# Editing a minibinder against an ArsC family regulator

Our target was an ArsC family transcriptional regulator from Eubacteriales.

Target sequence: MNIMIYQYKKNFEVQKAQRFLKERRIAFQVVDMKKHQLGMKELELFAYKGGIKSLIDSSNPKVKEHPISYTSDGDRILSYLSENPEFLKTPIIRMGRRIIIGFDEETLTEWISKKEESK

Starting binder: ETKKERDEKRDSEAAFKVKVARIQKEGRKGQIKEFFKLALDYADLARKAKTRVMANFFKRLALEALSYYRRVA

A model of the two together, with the target as the first chain:
Amino acid sequence: MNIMIYQYKKNFEVQKAQRFLKERRIAFQVVDMKKHQLGMKELELFAYKGGIKSLIDSSNPKVKEHPISYTSDGDRILSYLSENPEFLKTPIIRMGRRIIIGFDEETLTEWISKKEESK
Amino acid sequence: ETKKERDEKRDSEAAFKVKVARIQKEGRKGQIKEFFKLALDYADLARKAKTRVMANFFKRLALEALSYYRRVA
């Protein structure tokens, strides 16, 4: 099982996700988005299920004052997110092509539980 | 000017207007501080701009923010 947690800074939700996996002794890697700039292919994967706008952290006051809030062009939104990872909802939890945007305990539990069945 | 530059200018103008509206709700001391910072932020964007079109555009916004600063200082 190869789980990655994408984060920009240690916030409460990121810490909850890491604690959840540590308590269950599940290995994970941290991807620091301050050091790793997300490419268009990664962002498209993250947006696949919920759409591009689902990636945007609307609670970040900088988002409301950034051009990202005034464009409907998906490619421009993804480009803005690549250049401004602090605008992303975090954590982003990835296992292969499976993505969780934010901490979703129910879905993550399903991933862990289905580990035995995916053999 | 390209379509990409036209679109970016439109989006950035909308964002600028939102920032100005927020700052205008502050008291005088807040407006002095925030409009000066806004001018500096857009001057920085002008220096980092990849094209002359975008540099000139951000410079215009920096000067506009500075004019708001001067009105309240």

Every structure here, and every verdict on whether binding rose, fell or held, was computed rather than measured.

## 1. D to A at position 11

We began on the binder's first helix, where D11 lay against the target's P67 and T71 and formed a salt bridge with its R76. If tested, alanine was predicted to come out behind the starting design, which remained our incumbent. No reliable pose emerged, but alanine could not have kept that bridge.

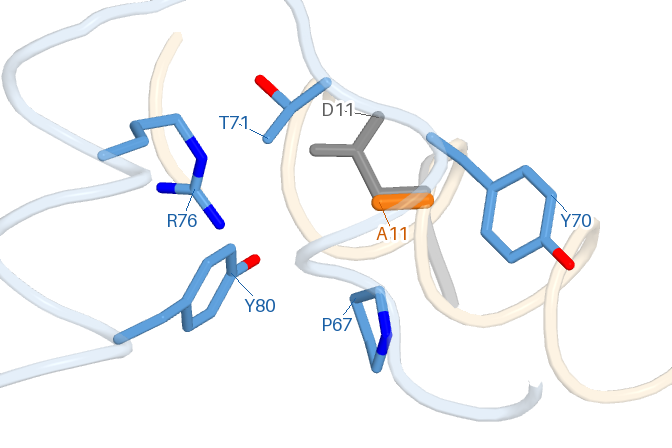
D to A at position 11 on the earlier pose, with the old side chain gray, the new one orange and target residues, including P67, T71 and R76, blue. The close-ups each come from a single predicted structure, whose polar contacts are dashed; the description keeps to bonds found in a majority of the models.

## 2. K to R at position 19

The binder's K19 rested against target E65. Relative to the incumbent, arginine was predicted to bind far better, and this variant took over. R19 kept the contact and added a salt bridge to E65, probably because its broad guanidinium group met the carboxylate more readily than lysine's amine did.

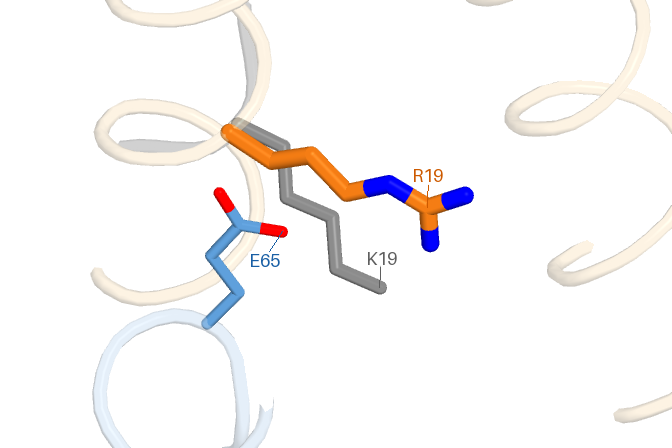
K to R at position 19, beside target E65.

## 3. D to W at position 7

The binder's D7 only grazed target R76. Tryptophan was flagged for a large predicted loss of affinity. With no trustworthy pose, we could only suspect the added bulk, or the loss of a negative charge near R76.

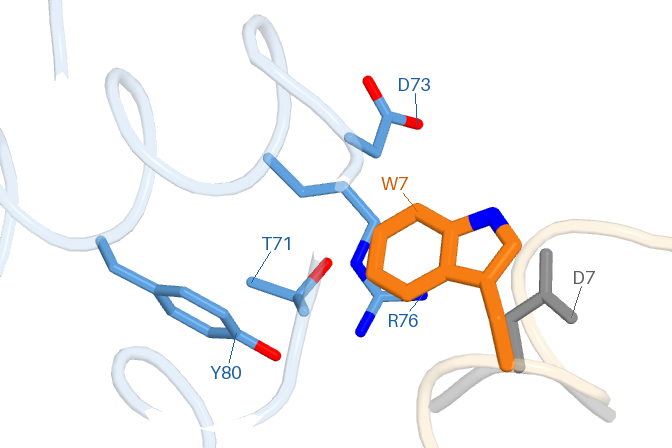
D to W at position 7 on the earlier pose, with target D73 and R76.

## 4. R to Y at position 19

Back at position 19, the binder's arginine held its salt bridge to target E65. The short version for tyrosine: much worse predicted binding. The complex could not be modelled with confidence, though a neutral ring presumably made a poor substitute for the charge pair.

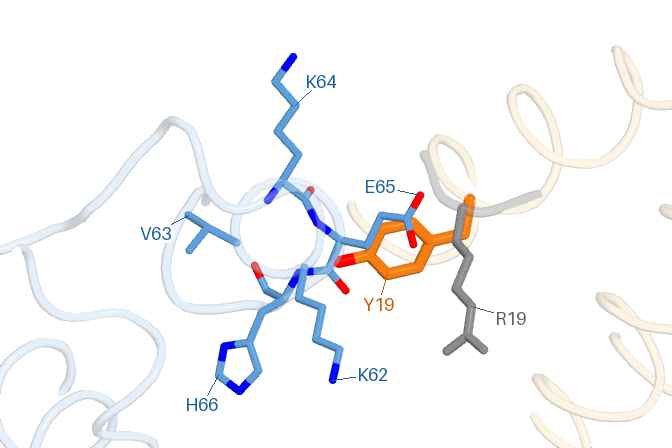
R to Y at position 19 on the earlier pose, with target K64, E65 and H66.

## 5. D to I at position 11

In the incumbent, D11 touched the target's P67, Y70 and T71, hydrogen-bonded to T71 and paired with R76. As long as it carried isoleucine, the binder was expected to underperform badly. Its placement was uncertain, but a hydrocarbon side chain could supply neither polar interaction.

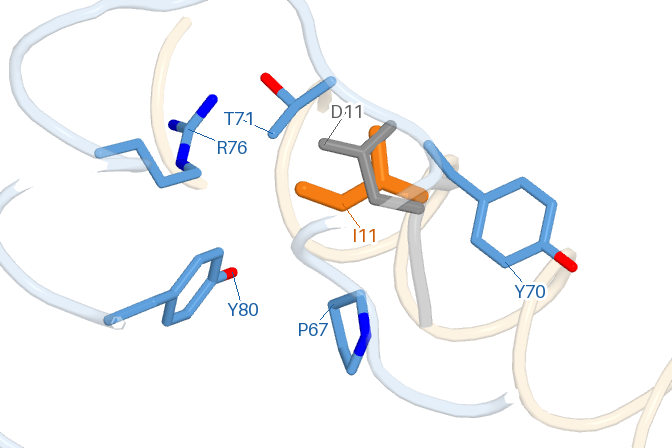
D to I at position 11, with target P67, Y70, T71 and R76.

## 6. A to E at position 14

The binder's A14 sat against target Y70. Put to a test, glutamate was expected to finish far behind the incumbent. No dependable structure resulted; a spot that suited a methyl group perhaps had little tolerance for a longer, charged chain.

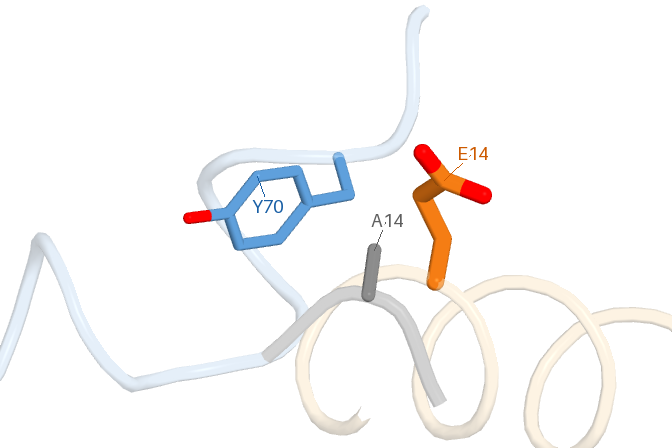
A to E at position 14, beside target Y70.

## 7. A to F at position 15

Next door, the binder's A15 nestled among the target's H66, P67 and Y70. Compared with the incumbent, phenylalanine gave far weaker modelled binding. The pose was unresolved, and the likeliest explanation was too little room for a ring.

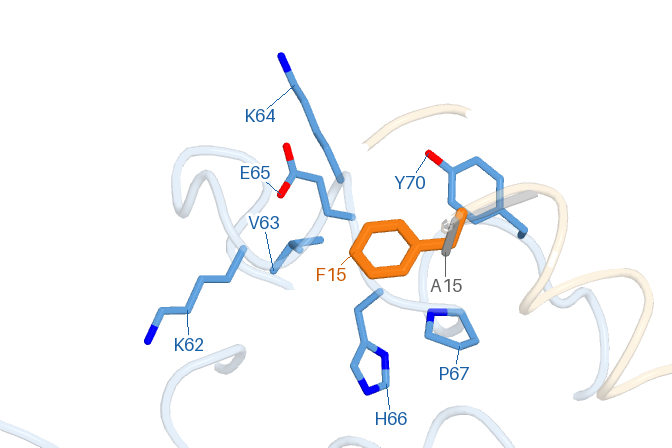
A to F at position 15 on the earlier pose, with target H66, P67 and Y70.

## 8. D to N at position 11

We returned to the binder's D11, with its hydrogen bond to target T71 and salt bridge to R76. Asparagine was flagged as making little difference to predicted affinity, so the incumbent stayed.

N11 lost the bridge but still bonded to T71, and it gained a hydrogen bond to the backbone of target Y70. Meanwhile, binder E8 paired with target R76, and binder A15 reached target E65. Those gains plausibly offset the missing charge.

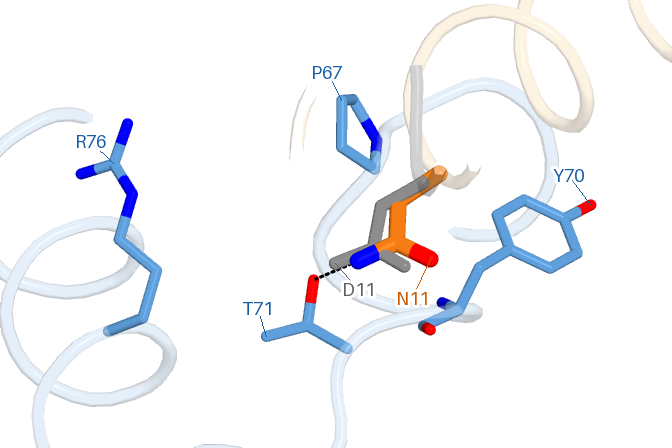
D to N at position 11, with target P67, Y70, T71 and R76.

## 9. E to K at position 8, S to M at position 12

The binder's E8 brushed the target's R76 and Y80, while S12 skimmed target P67. In short, lysine and methionine together were predicted to bind far worse. There was no credible pose to inspect. Lysine may have repelled R76, but we could not separate the two edits.

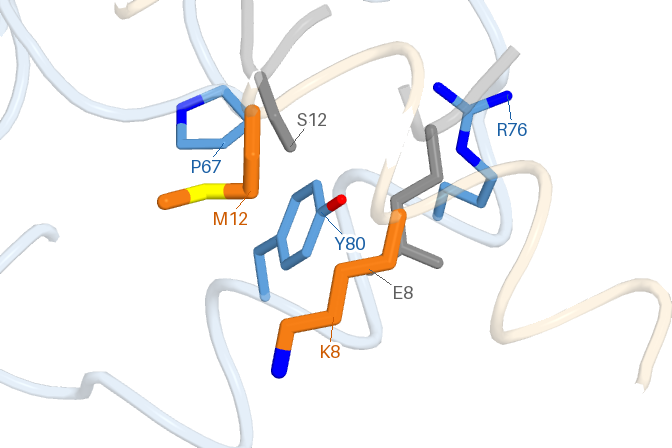
E to K at position 8 and S to M at position 12, with target P67, R76 and Y80.

## 10. D to Y at position 7

Here again was the binder's D7, at the fringe of target R76. With tyrosine in its place, the binder was expected to trail the incumbent by a wide margin. As with tryptophan, no clear pose emerged, and the faint original contact did little to explain so large an effect.

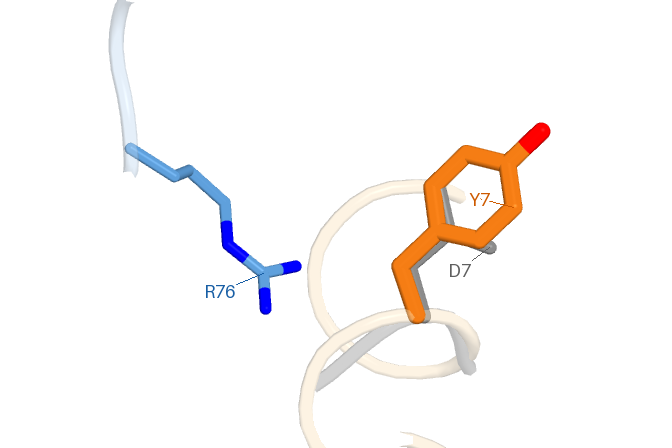
D to Y at position 7 on the earlier pose, with target R76.

## 11. K to R at position 4, V to A at position 18

The binder's K4 scarcely reached target R76, and its V18 leaned on target Y70. In a test, this pair of edits was expected to fall behind the incumbent. R4 remained marginal and A18 still met Y70, so the contacts left the loss unexplained.

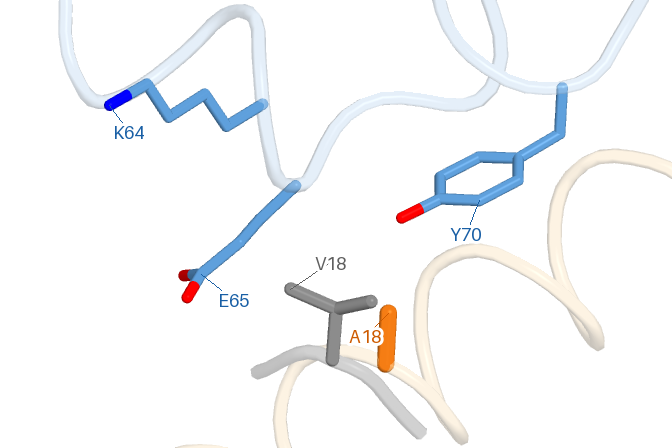
V to A at position 18, with target K64, E65 and Y70.

## 12. E to I at position 8, D to E at position 11

The binder's E8 lay at the edge of target R76 and Y80, while D11 engaged the target's P67, Y70, T71 and R76. Relative to the incumbent, the variant was predicted to bind better, and both edits were carried forward.

I8 now pressed against R76, and E11 kept all of aspartate's interactions. Extra nonpolar contact or the longer acid's reach may have helped, but neither edit was tried alone.

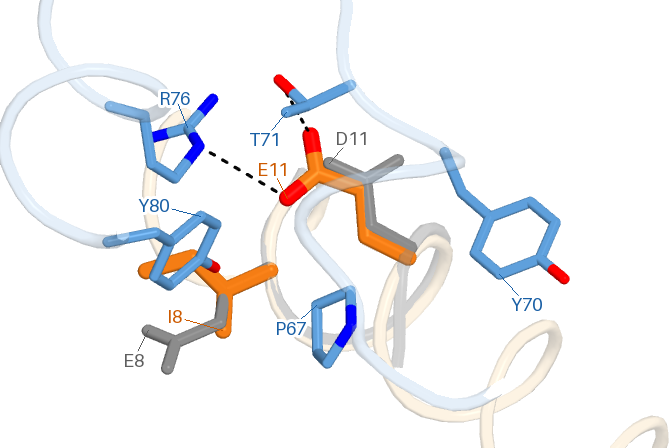
E to I at position 8 and D to E at position 11, with target P67, Y70, T71 and R76.

## 13. S to E at position 12, R to Q at position 19

The binder's S12 hardly met target P67, whereas its R19 bridged to target E65. The flag on this pair was a steep drop in predicted affinity. The binder adopted a different pose, with E12 hydrogen-bonded to target Y80 and Q19 lacking any lasting contact. Losing the bridge was a plausible cause, though either edit could have contributed.

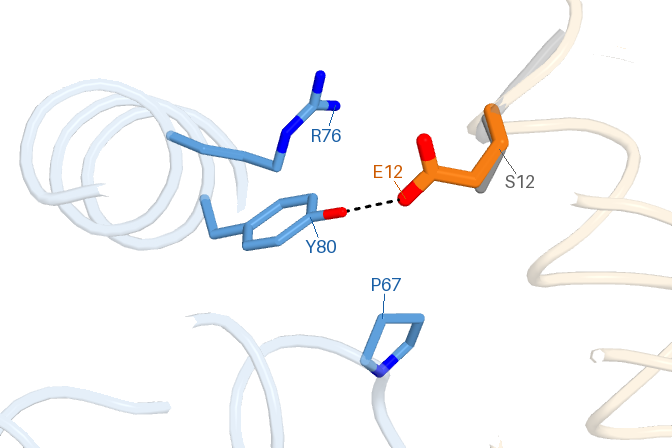
S to E at position 12, with the old binder laid onto the new pose, beside target P67, R76 and Y80.

## 14. R to Y at position 22

The binder's R22 also formed a salt bridge with target E65. The brief verdict on tyrosine: far poorer computed binding. No convincing pose was found, but the result suggested that R19 alone did not satisfy this acidic site.

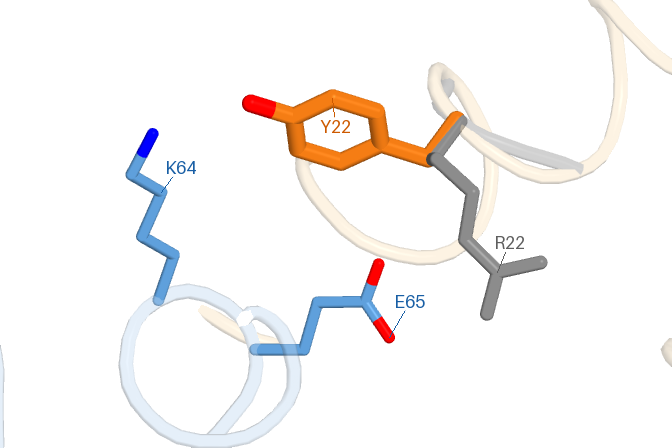
R to Y at position 22 on the earlier pose, with target K64 and E65.

## 15. V to A at position 18, R to K at position 22

By now the binder's V18 only lightly touched the target's K64, E65 and Y70, while R22 paired with that same E65. As long as both edits were included, the binder was predicted to lag far behind. Its pose was unsettled. Lysine may have paired less well, yet A18 had also appeared in an earlier losing variant, so blame remained unclear.

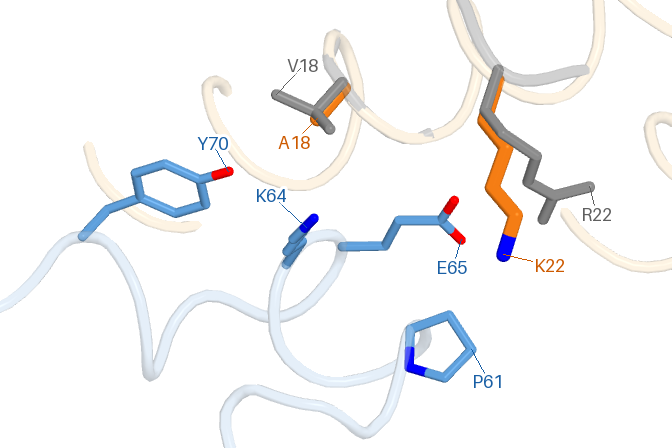
V to A at position 18 and R to K at position 22 on the earlier pose, with target K64, E65 and Y70.

## 16. I to E at position 8, A to F at position 15

The binder's I8 lay along target R76, and its A15 against target H66, P67 and Y70. If tested, this variant was expected to land far below the incumbent. It gave no reliable structure. Phenylalanine alone had already fared badly, so crowding could have sufficed, whatever E8 contributed.

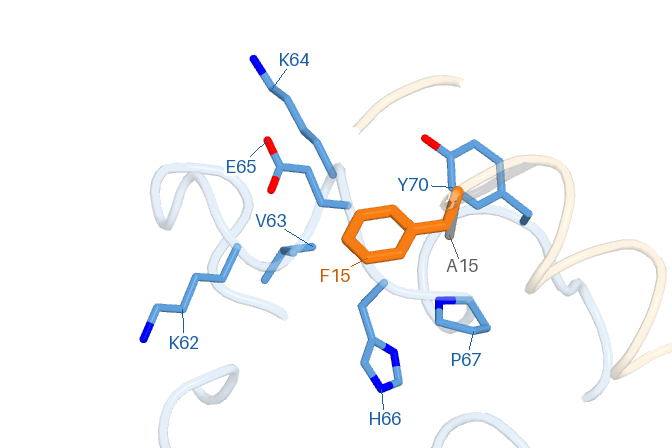
A to F at position 15 on the earlier pose, with target H66, P67 and Y70.

## 17. R to N at position 19

The binder's R19 still paired with target E65. Against the incumbent, asparagine was predicted to bind far more weakly. The geometry was uncertain, but this short, neutral side chain probably lacked both the reach and the charge.

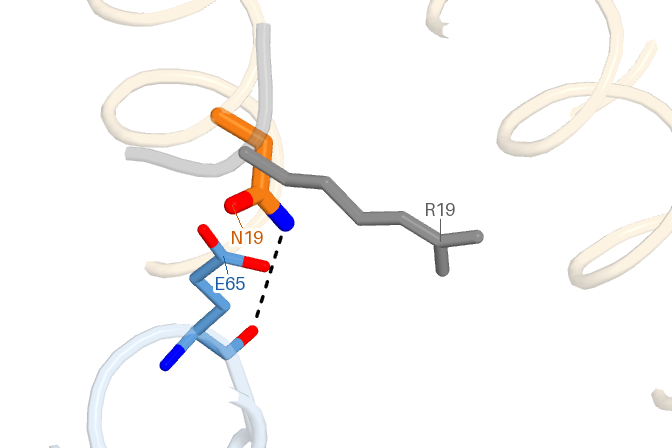
R to N at position 19, with target E65.

## 18. S to Y at position 12

The binder's S12 made only glancing contact with target P67. Tyrosine was flagged for a predicted gain in affinity, and this variant became the incumbent. Y12 settled against P67, probably helped by the way aromatic faces fit against proline rings.

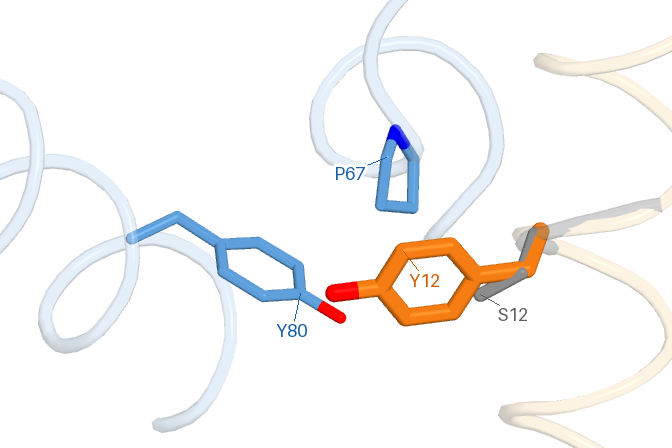
S to Y at position 12, with target P67 and Y80.

## What this target wanted

The best design overall was variant 18, carrying I8, E11, Y12 and R19. It had a confidently modelled interface and was predicted to bind far better than the start.

Final binder: ETKKERDIKREYEAAFKVRVARIQKEGRKGQIKEFFKLALDYADLARKAKTRVMANFFKRLALEALSYYRRVA

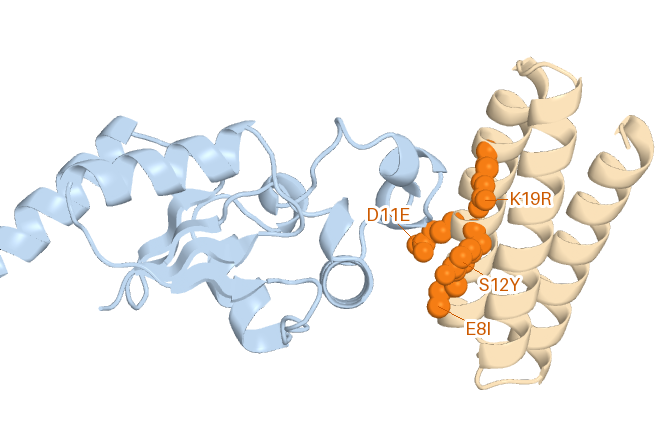
The final complex, with the target pale blue, the binder pale orange and side chains that differ from the start as orange spheres.

The binder's first helix carried the interface. The predictions favored arginines at positions 19 and 22 facing target E65, although only R22 retained its salt bridge in the final model. At position 11, they favored a polar side chain that hydrogen-bonded to target T71. Asparagine matched aspartate when binder E8 took over the pairing with target R76, and glutamate did better in combination with isoleucine at position 8.

Against the target's H66, P67 and Y70 patch, the predictions favored small alanines at binder positions 14 and 15, with tyrosine at position 12 resting on P67. They argued against aromatic rings at positions 7, 15, 19 and 22, glutamate at 14, nonpolar residues at 11, and giving up either positive charge beside E65.